Tuning a minibinder against a Double Cache domain

The target, a Double Cache domain-containing protein from Ramlibacter: MKTWIRAAMALALTVSAGFAAADTPAEAKAMLAEAHALVVSKGLDGAAADFNAGGKWKHPKAYVVLVNFDGGTLLAHADNPKLAGKSFLEARDASGKAFVQETIANVKSSGESLVDYRWANPTTKKIDNGHLMARRVPGKEAYVAVGYWE

The starting design, a helical minibinder of 69 residues: SEEELREWIRYLIEYFKKELKKKGLSKDSDNPELFKKELFNLVKYSVISVANDIDKSLEILKEVFKEEV

Predicted complex (target, then binder):
């Protein structure tokens, strides 16, 4: 009886681990929804201060950024707040994609964006597949985004 | 550590050299100054995105870039 129970638990855990690894996009979407609501509530400056403080706005595989359309300038970066004030407008990924410019165009067109890019992963120290899920801040020339890794 | 950053920068330089070569851009191409500019920009943005000390990291990038390019 105990041997059968242990074998069944081990199989279930293996399946759960596989599905948990697939849930990162859903976690990023939930984080983005919460971050977007904060910006609507506190405005760009108030939300930027909270994002730059880190806390719940960063996780091992996901982080919040707030970007001004003008210059593609970061207003906040939850994982590296020292990037606040830097322009990423001319940043290109390993395939040459200007991912900030693409995100700005997408959110201006439809209010939201999902951009895939080949980017430096600080955890693996290699160029990996990353994702930027973004939403426009209503009535502002800015977007809020979650950068996440698979 | 500073040595880990130098190794990381060398990795990025070689990675992006290969990517630019696929697009016909190398130090031996028709426009070597464009090659150096594009390569530096690609490496720069990757480095600053993970840097704790951006100014120090850019200083090290410039040193390694001069050595390797």
């Amino acid at each position: 009886m105990k041997t059968w129970i242990r074998a069944a638990m081990a199989l279930a855990l293996t399946v759960s681990a596989g599905f948990a690894a697939a849930d990162t996009p859903a976690e990023a979407k939930a984080m983005l929804a919460e971050a977007h609501a904060l910006v609507v509530s506190k405005g760009l400056d108030g939300a930027a201060a909270d994002f730059n403080a880190g806390g719940k706005w960063k996780h091992p595989k996901a982080y919040v950024v707030l970007v001004n359309f003008d210059g593609g300038t970061l207003l906040a970066h939850a994982d590296n707040p020292k990037l606040a004030g830097k322009s990423f407008l001319e940043a290109r990924d390993a395939s040459g994609k200007a991912f900030v410019q693409e995100t700005i165009a997408n959110v201006k067109s439809s209010g939201e964006s999902l951009v895939d890019y080949r980017w430096a992963n600080p955890t693996t120290k290699k160029i990996d597949n990353g994702h930027l899920m973004a939403r426009r801040v209503p009535g502002k020339e800015a977007y809020v985004a979650v950068g996440y890794w698979e | 550590s500073e040595e880990e950053l130098r190794e990381w920068i060398r990795y990025l330089i070689e990675y992006f050299k290969k990517e630019l070569k696929k697009k016909g851009l190398s130090k031996d191409s028709d426009n070597p100054e464009l090659f150096k500019k594009e390569l530096f920009n690609l490496v720069k943005y990757s480095v600053i995105s993970v840097a704790n000390d951006i100014d120090k990291s850019l200083e090290i990038l410039k040193e390694v870039f001069k050595e390797e390019v």

The site combines three parts of the target: a helical patch at K82 and L83, loop residues at N80 and between K86 and G96, and strands carrying R118 to A120 and K125 to I127. At the start, the binder's first helix lies across K125 to I127 and reaches A94 and S95. Its second helix faces F88, E90 to R92 and W119, while the following loop and third helix meet N80, K82 and L83.

Nothing here has been measured for binding, and all the structures and outcomes are computed predictions. Each candidate makes one change to the best design so far and is compared with it.

1. With Y45K, the modelled interface deteriorates. The binder's Y45, on the second helix, rests against the target's F88, E90, A91 and W119 and hydrogen bonds to the backbone of S87. With lysine there, the binder cannot be placed reliably. A flexible, charged chain is probably a poor substitute for a flat ring in this largely nonpolar spot, so Y45 stays.

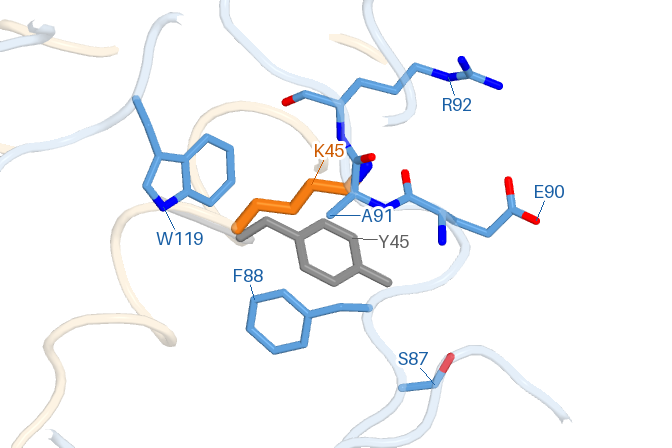
Y45K laid onto the earlier design's pose near F88, A91 and W119, with the old side chain gray, the new one orange and the target's residues blue. These views use one predicted model apiece and draw its polar contacts as dashes; the text counts only contacts that most of the models share.

2. V50K improves the modelled interface. At the end of the second helix, valine touches the target's P122, whereas lysine only grazes N80, A120 and K125. The binder's S49 gains a backbone hydrogen bond to N80, while its Y45 and S49 leave W119 and its I48 leaves L83. The helix may be settling differently, but these contacts do not clearly explain the gain. K50 is carried forward.

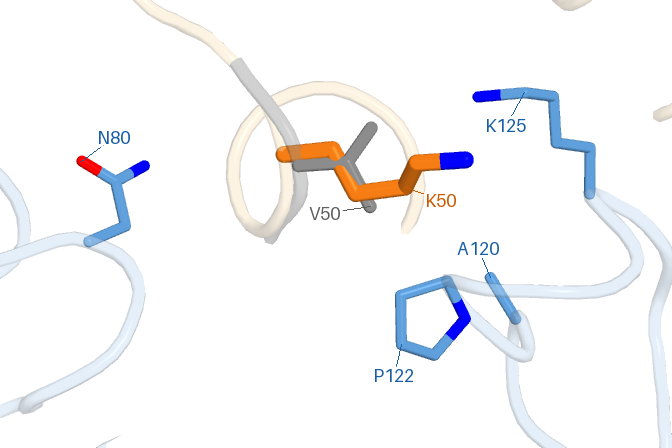
V50K with the target's N80, A120, P122 and K125.

3. The next change is K23E, and the modelled interface deteriorates. From the first helix, the binder's K23 hydrogen bonds to the backbone of the target's S95. Glutamate cannot donate such a bond, which may be why this candidate has no dependable placement. Lysine is retained.

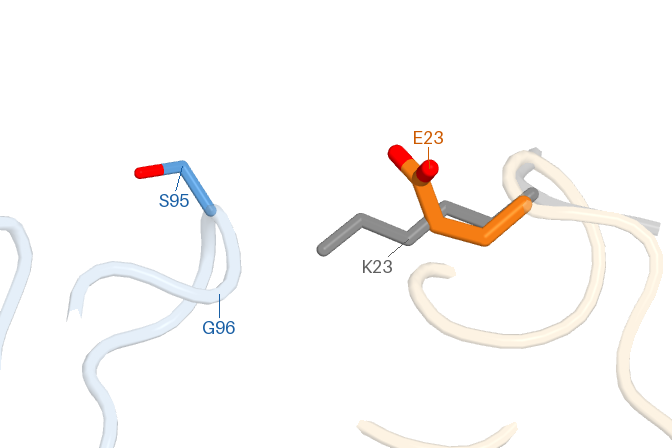
K23E beside the target's S95 and G96.

4. S46P brings an improvement in the modelled interface. Serine, in the second helix, only brushes the target's W119. Proline sits firmly against it, and the binder's Y45 regains its own contact there. Although proline often disrupts helices, its nonpolar ring pairs well with tryptophan, a plausible source of the gain. P46 joins the design.

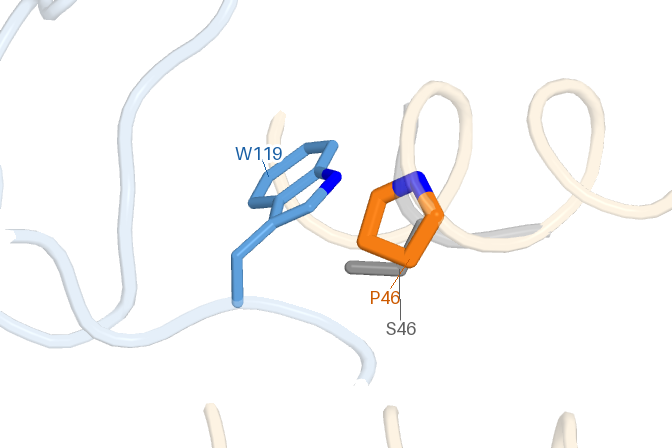
S46P next to the target's W119.

5. Under E19Y, the modelled interface deteriorates. Glutamate, on the first helix, touches the target's A94. Tyrosine spreads over A94, S95 and G96 and hydrogen bonds to the backbone of the last two, but the binder's K23 loses its bond to S95. The ring seems to displace a useful partner from this loop, and E19 stays.

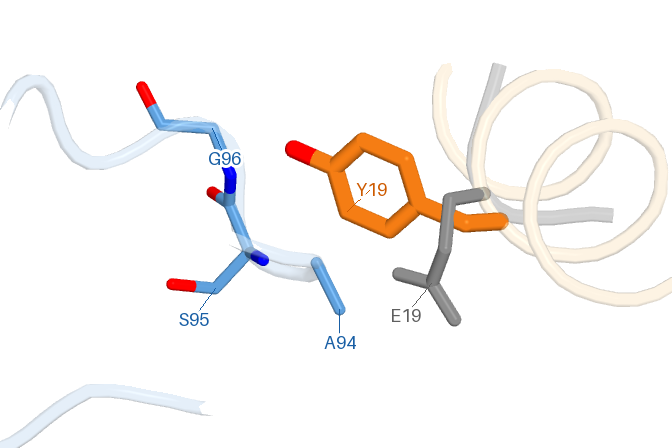
E19Y along the target's A94, S95 and G96.

6. W8Y leaves the modelled interface about the same. Early in the first helix, tryptophan lies against the target's A120, K125 and K126, while the smaller tyrosine only skims A120 and K125. The extra coverage apparently adds little, but with no clear gain, W8 remains.

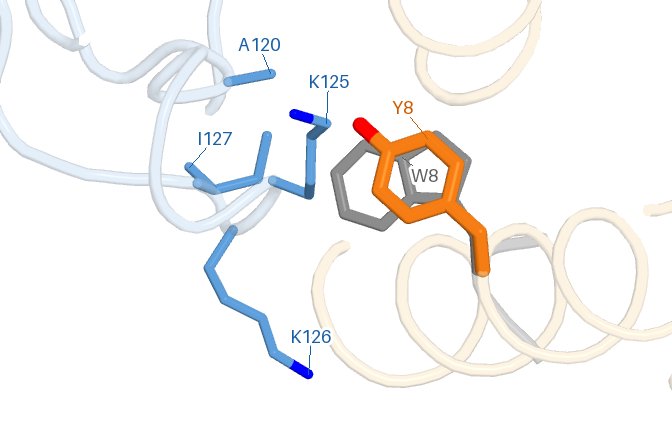
W8Y near the target's A120, K125 and K126.

7. The modelled interface improves with F16L. Phenylalanine, in the first helix, touches the target's A94, and leucine reaches both A94 and I127. Meanwhile, the binder's W8 comes away from K126 and its Y15 from A94. A smaller, branched side chain may fit more comfortably between these nonpolar target residues. L16 is kept.

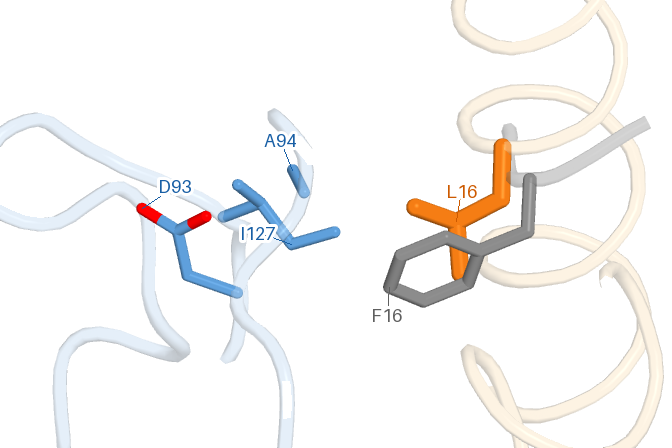
F16L with the target's D93, A94 and I127.

8. With L5V, the modelled interface improves. Neither leucine nor valine, near the start of the first helix, makes a lasting contact with the target. Any effect is presumably indirect, and the contacts do not explain it. V5 is carried forward.

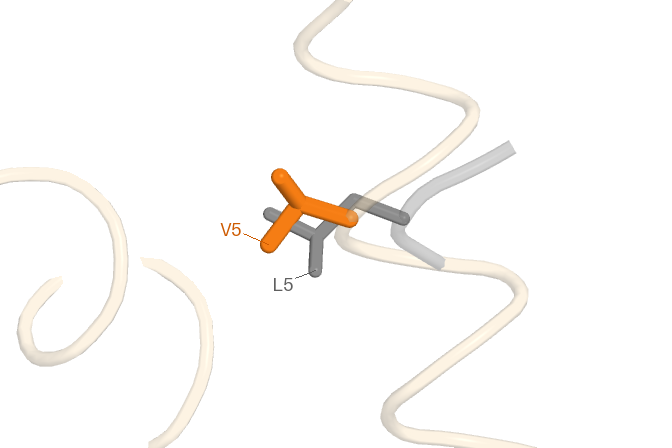
L5V, with no target residue close enough to be drawn.

9. E19W makes the modelled interface deteriorate sharply. In the best design so far, the binder's E19 forms a salt bridge with the target's R118. Tryptophan gives that up to lie over A94, S95 and G96. The binder's W8 and Y15 pick up contacts, but its K23 again loses the bond to S95, and its I54 leaves K86. Both aromatic replacements remove a negative charge and displace K23, and either effect could be costly. E19 is retained.

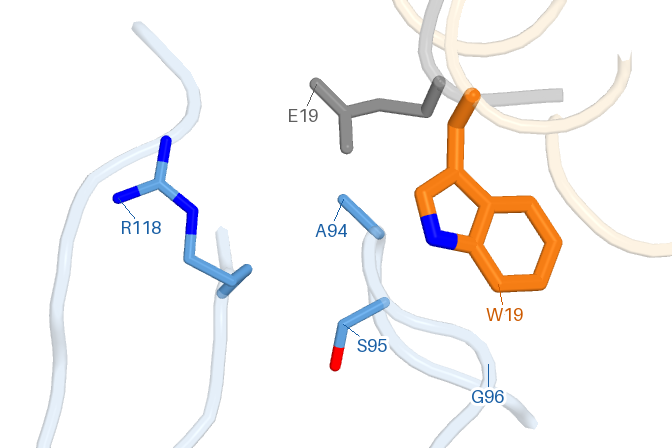
E19W among the target's A94, S95, G96 and R118.

10. After Y15F, the modelled interface is essentially unchanged. The binder's Y15, on the first helix, hydrogen bonds to the target's R118 and leans on I127. Phenylalanine keeps only the I127 contact, while the binder's W8 gains one with K125. This suggests that the ring matters more than its hydroxyl. The design keeps Y15.

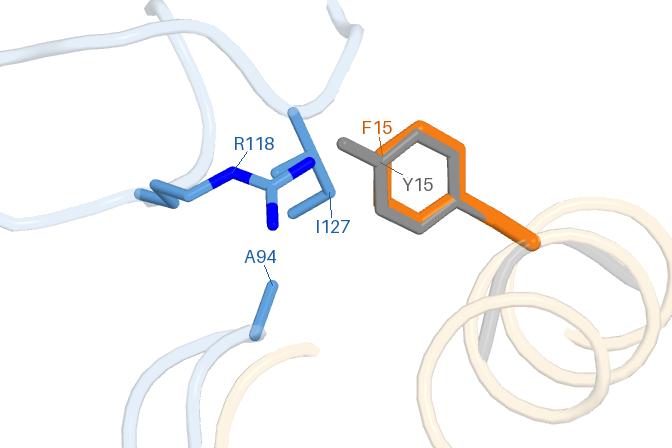
Y15F with the target's A94, R118 and I127.

11. K23R holds the modelled interface roughly level. Arginine preserves lysine's hydrogen bond to the backbone of the target's S95 and adds one to the backbone of A94. Taken with the glutamate result, this suggests that the loop suits a long, positively charged donor, with little to choose between the two. K23 stays.

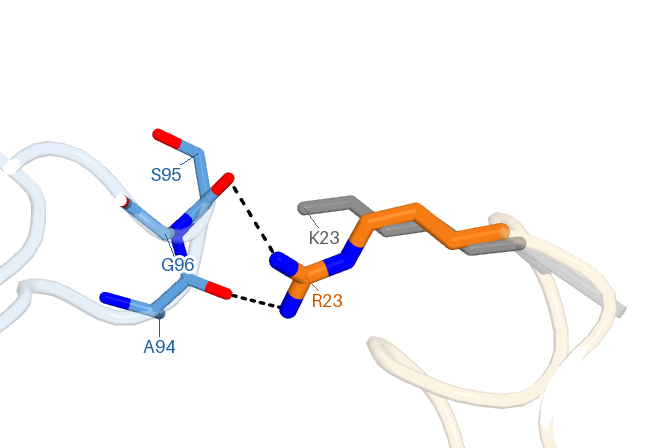
K23R beside the target's A94, S95 and G96.

12. With Y45I, the modelled interface deteriorates badly. Tyrosine now covers the target's F88, E90 and A91, and with isoleucine the prediction finds no trustworthy arrangement of the complex. Being nonpolar is apparently not enough, perhaps because a short, branched chain cannot span the same surface. Y45 remains.

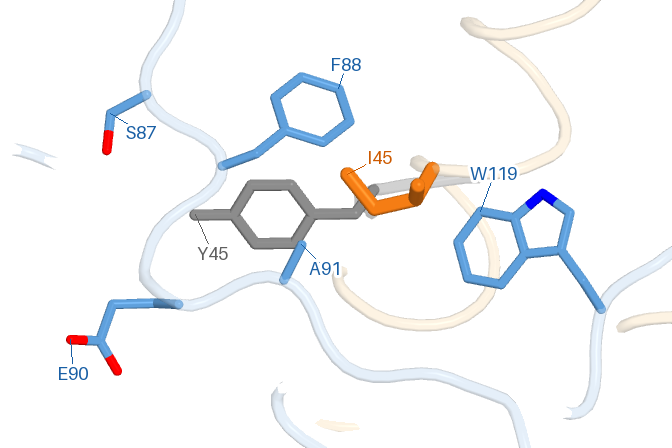
Y45I near the target's F88, E90, A91 and W119.

13. W8Y comes up again on the updated design, and the modelled interface hardly changes. Tryptophan here touches the target's A120, whereas tyrosine lies against K125 and hydrogen bonds to its backbone. The binder's L16 also gains contact with I127, and its K50 forms a salt bridge with D79. These additions bring no clear advantage, so W8 is kept.

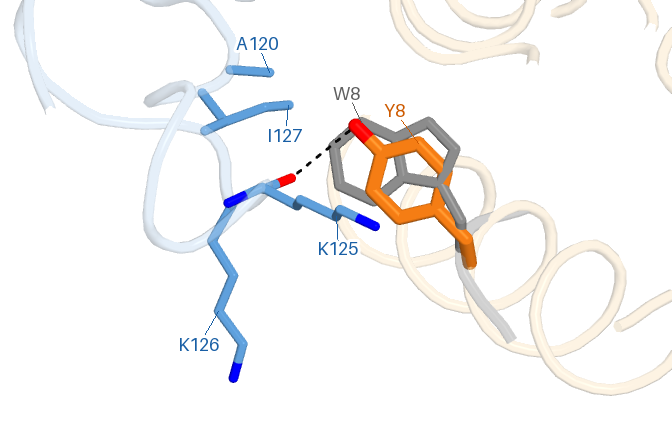
W8Y with the target's A120, K125, K126 and I127.

14. The modelled interface deteriorates with Y15R. Arginine still touches the target's I127, but the hydrogen bond to R118 gives way to two positive charges side by side. Since phenylalanine manages without that bond, repulsion and the missing ring are the likelier causes. Y15 stays.

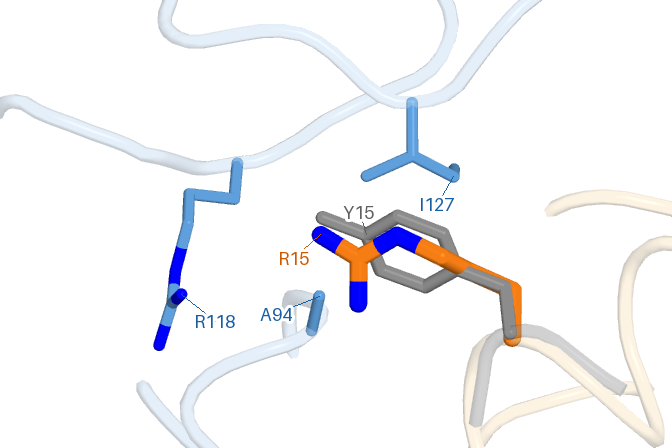
Y15R near the target's R118 and I127.

15. Y11F causes the modelled interface to deteriorate. The binder's Y11, on the first helix, rests on the target's K126 and hydrogen bonds to the backbone of I127. Phenylalanine touches both residues but cannot make the bond. The second helix also shifts, gaining contacts with E90, W119 and L83 while its S49 leaves F88. Unlike at position 15, the hydroxyl appears to matter here, and Y11 is retained.

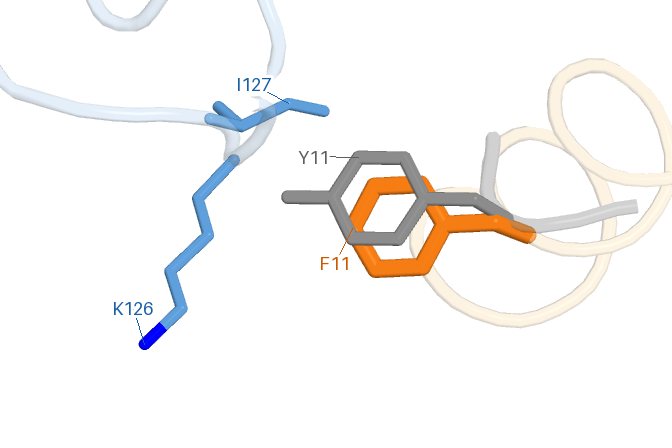
Y11F against the target's K126 and I127.

16. With Y45M, the modelled interface deteriorates markedly. Methionine reaches the target's F88, A91 and W119 but misses E90, and the salt bridge between the binder's E19 and the target's R118 disappears. Lysine, isoleucine and methionine all lack a broad, rigid ring, which may be what seats the binder. Y45 stays in place.

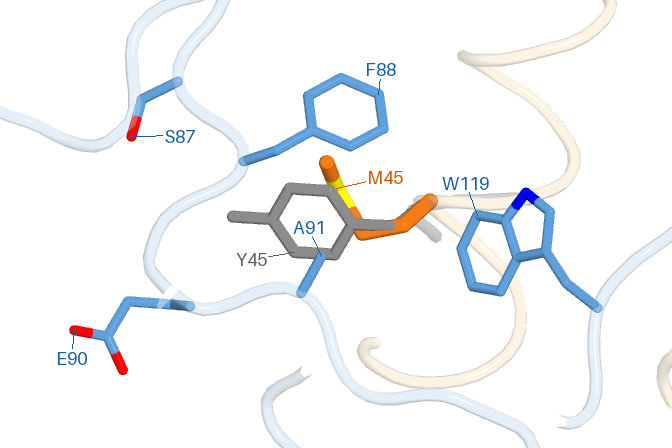
Y45M among the target's F88, E90, A91 and W119.

17. E38I makes little difference to the modelled interface. Glutamate, on the second helix, forms a salt bridge with the target's R92, while isoleucine has no consistent target contact. The bridge seems dispensable, as ion pairs exposed to water often are. E38 is kept.

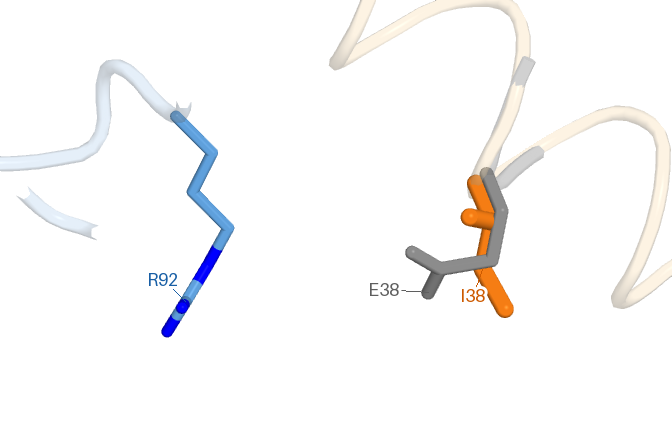
E38I near the target's R92.

18. For Y15W, the modelled interface deteriorates steeply. Tryptophan touches the target's A94, R118 and I127 but makes no hydrogen bond to R118. The binder's W8 gains contact with K125 and K126, and its N52 gains a backbone bond to K82, while its I54 leaves K86. The larger ring may push the binder out of its preferred position, though the contacts alone do not account for so large a drop. Y15 remains.

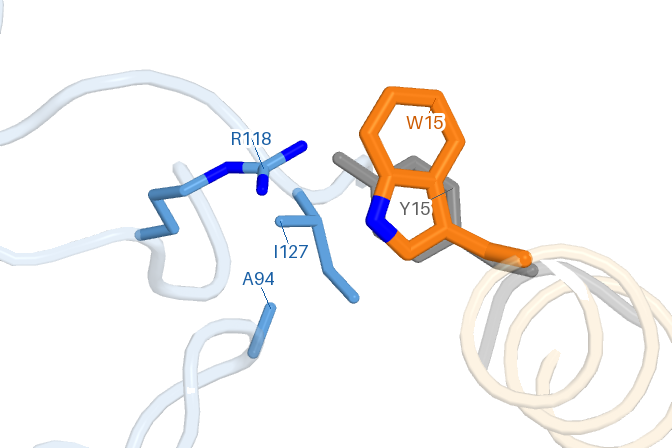
Y15W with the target's A94, R118 and I127.

19. Y15I makes the modelled interface deteriorate severely. Isoleucine keeps contact with the target's I127 but loses the bond to R118, and the first helix appears to slide. The binder's Y11 gives up K126 and its bond to I127, bonding to the backbone of K125 instead. Its L12 leaves I127, and its W8 moves onto N121 and P122. A six-membered ring at position 15 probably keeps this helix aligned, so Y15 stays.

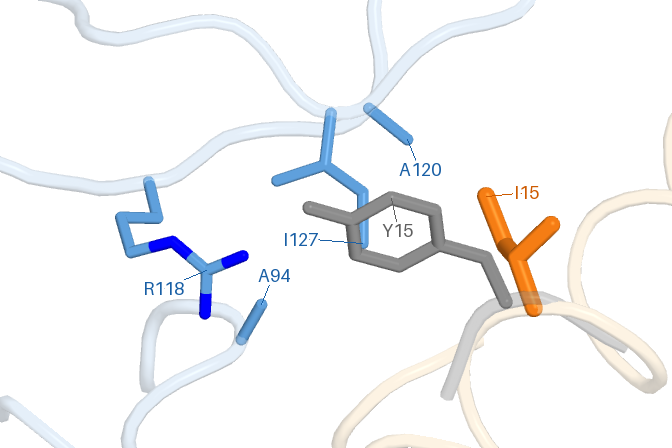
Y15I near the target's A94, R118, A120 and I127.

The best design overall carries L5V, F16L, S46P and V50K. Its modelled interface is confidently predicted and greatly improved over the start.

Its sequence is: SEEEVREWIRYLIEYLKKELKKKGLSKDSDNPELFKKELFNLVKYPVISKANDIDKSLEILKEVFKEEV

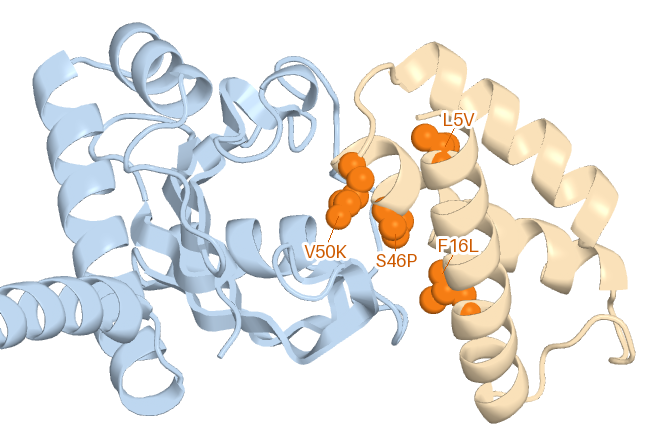
The final complex, with the target pale blue, the binder pale orange and the side chains that differ from the start as orange spheres.

For this target, the predictions favor a binder built around Y45, Y11 and Y15. Position 45 needs its tyrosine over the target's F88, E90 and A91, and position 11 needs one whose hydroxyl reaches the backbone of I127. Position 15, between the target's R118 and I127, accepts tyrosine or phenylalanine. Around these, the predictions favor glutamate at 19 facing R118, lysine or arginine at 23 for the S95 backbone, leucine at 16 beside A94, and proline at 46 against W119. Valine at 5 and lysine at 50 also help, for less obvious reasons, while position 8 tolerates tyrosine and position 38 can do without its salt bridge.

The changes to avoid, by the same predictions, are nonaromatic side chains at 45, loss of the hydroxyl at 11, large aromatics at 19, a negative charge at 23, and bulkier, branched or positively charged replacements at 15. Extra contacts are a poor guide when they come at the expense of these interactions.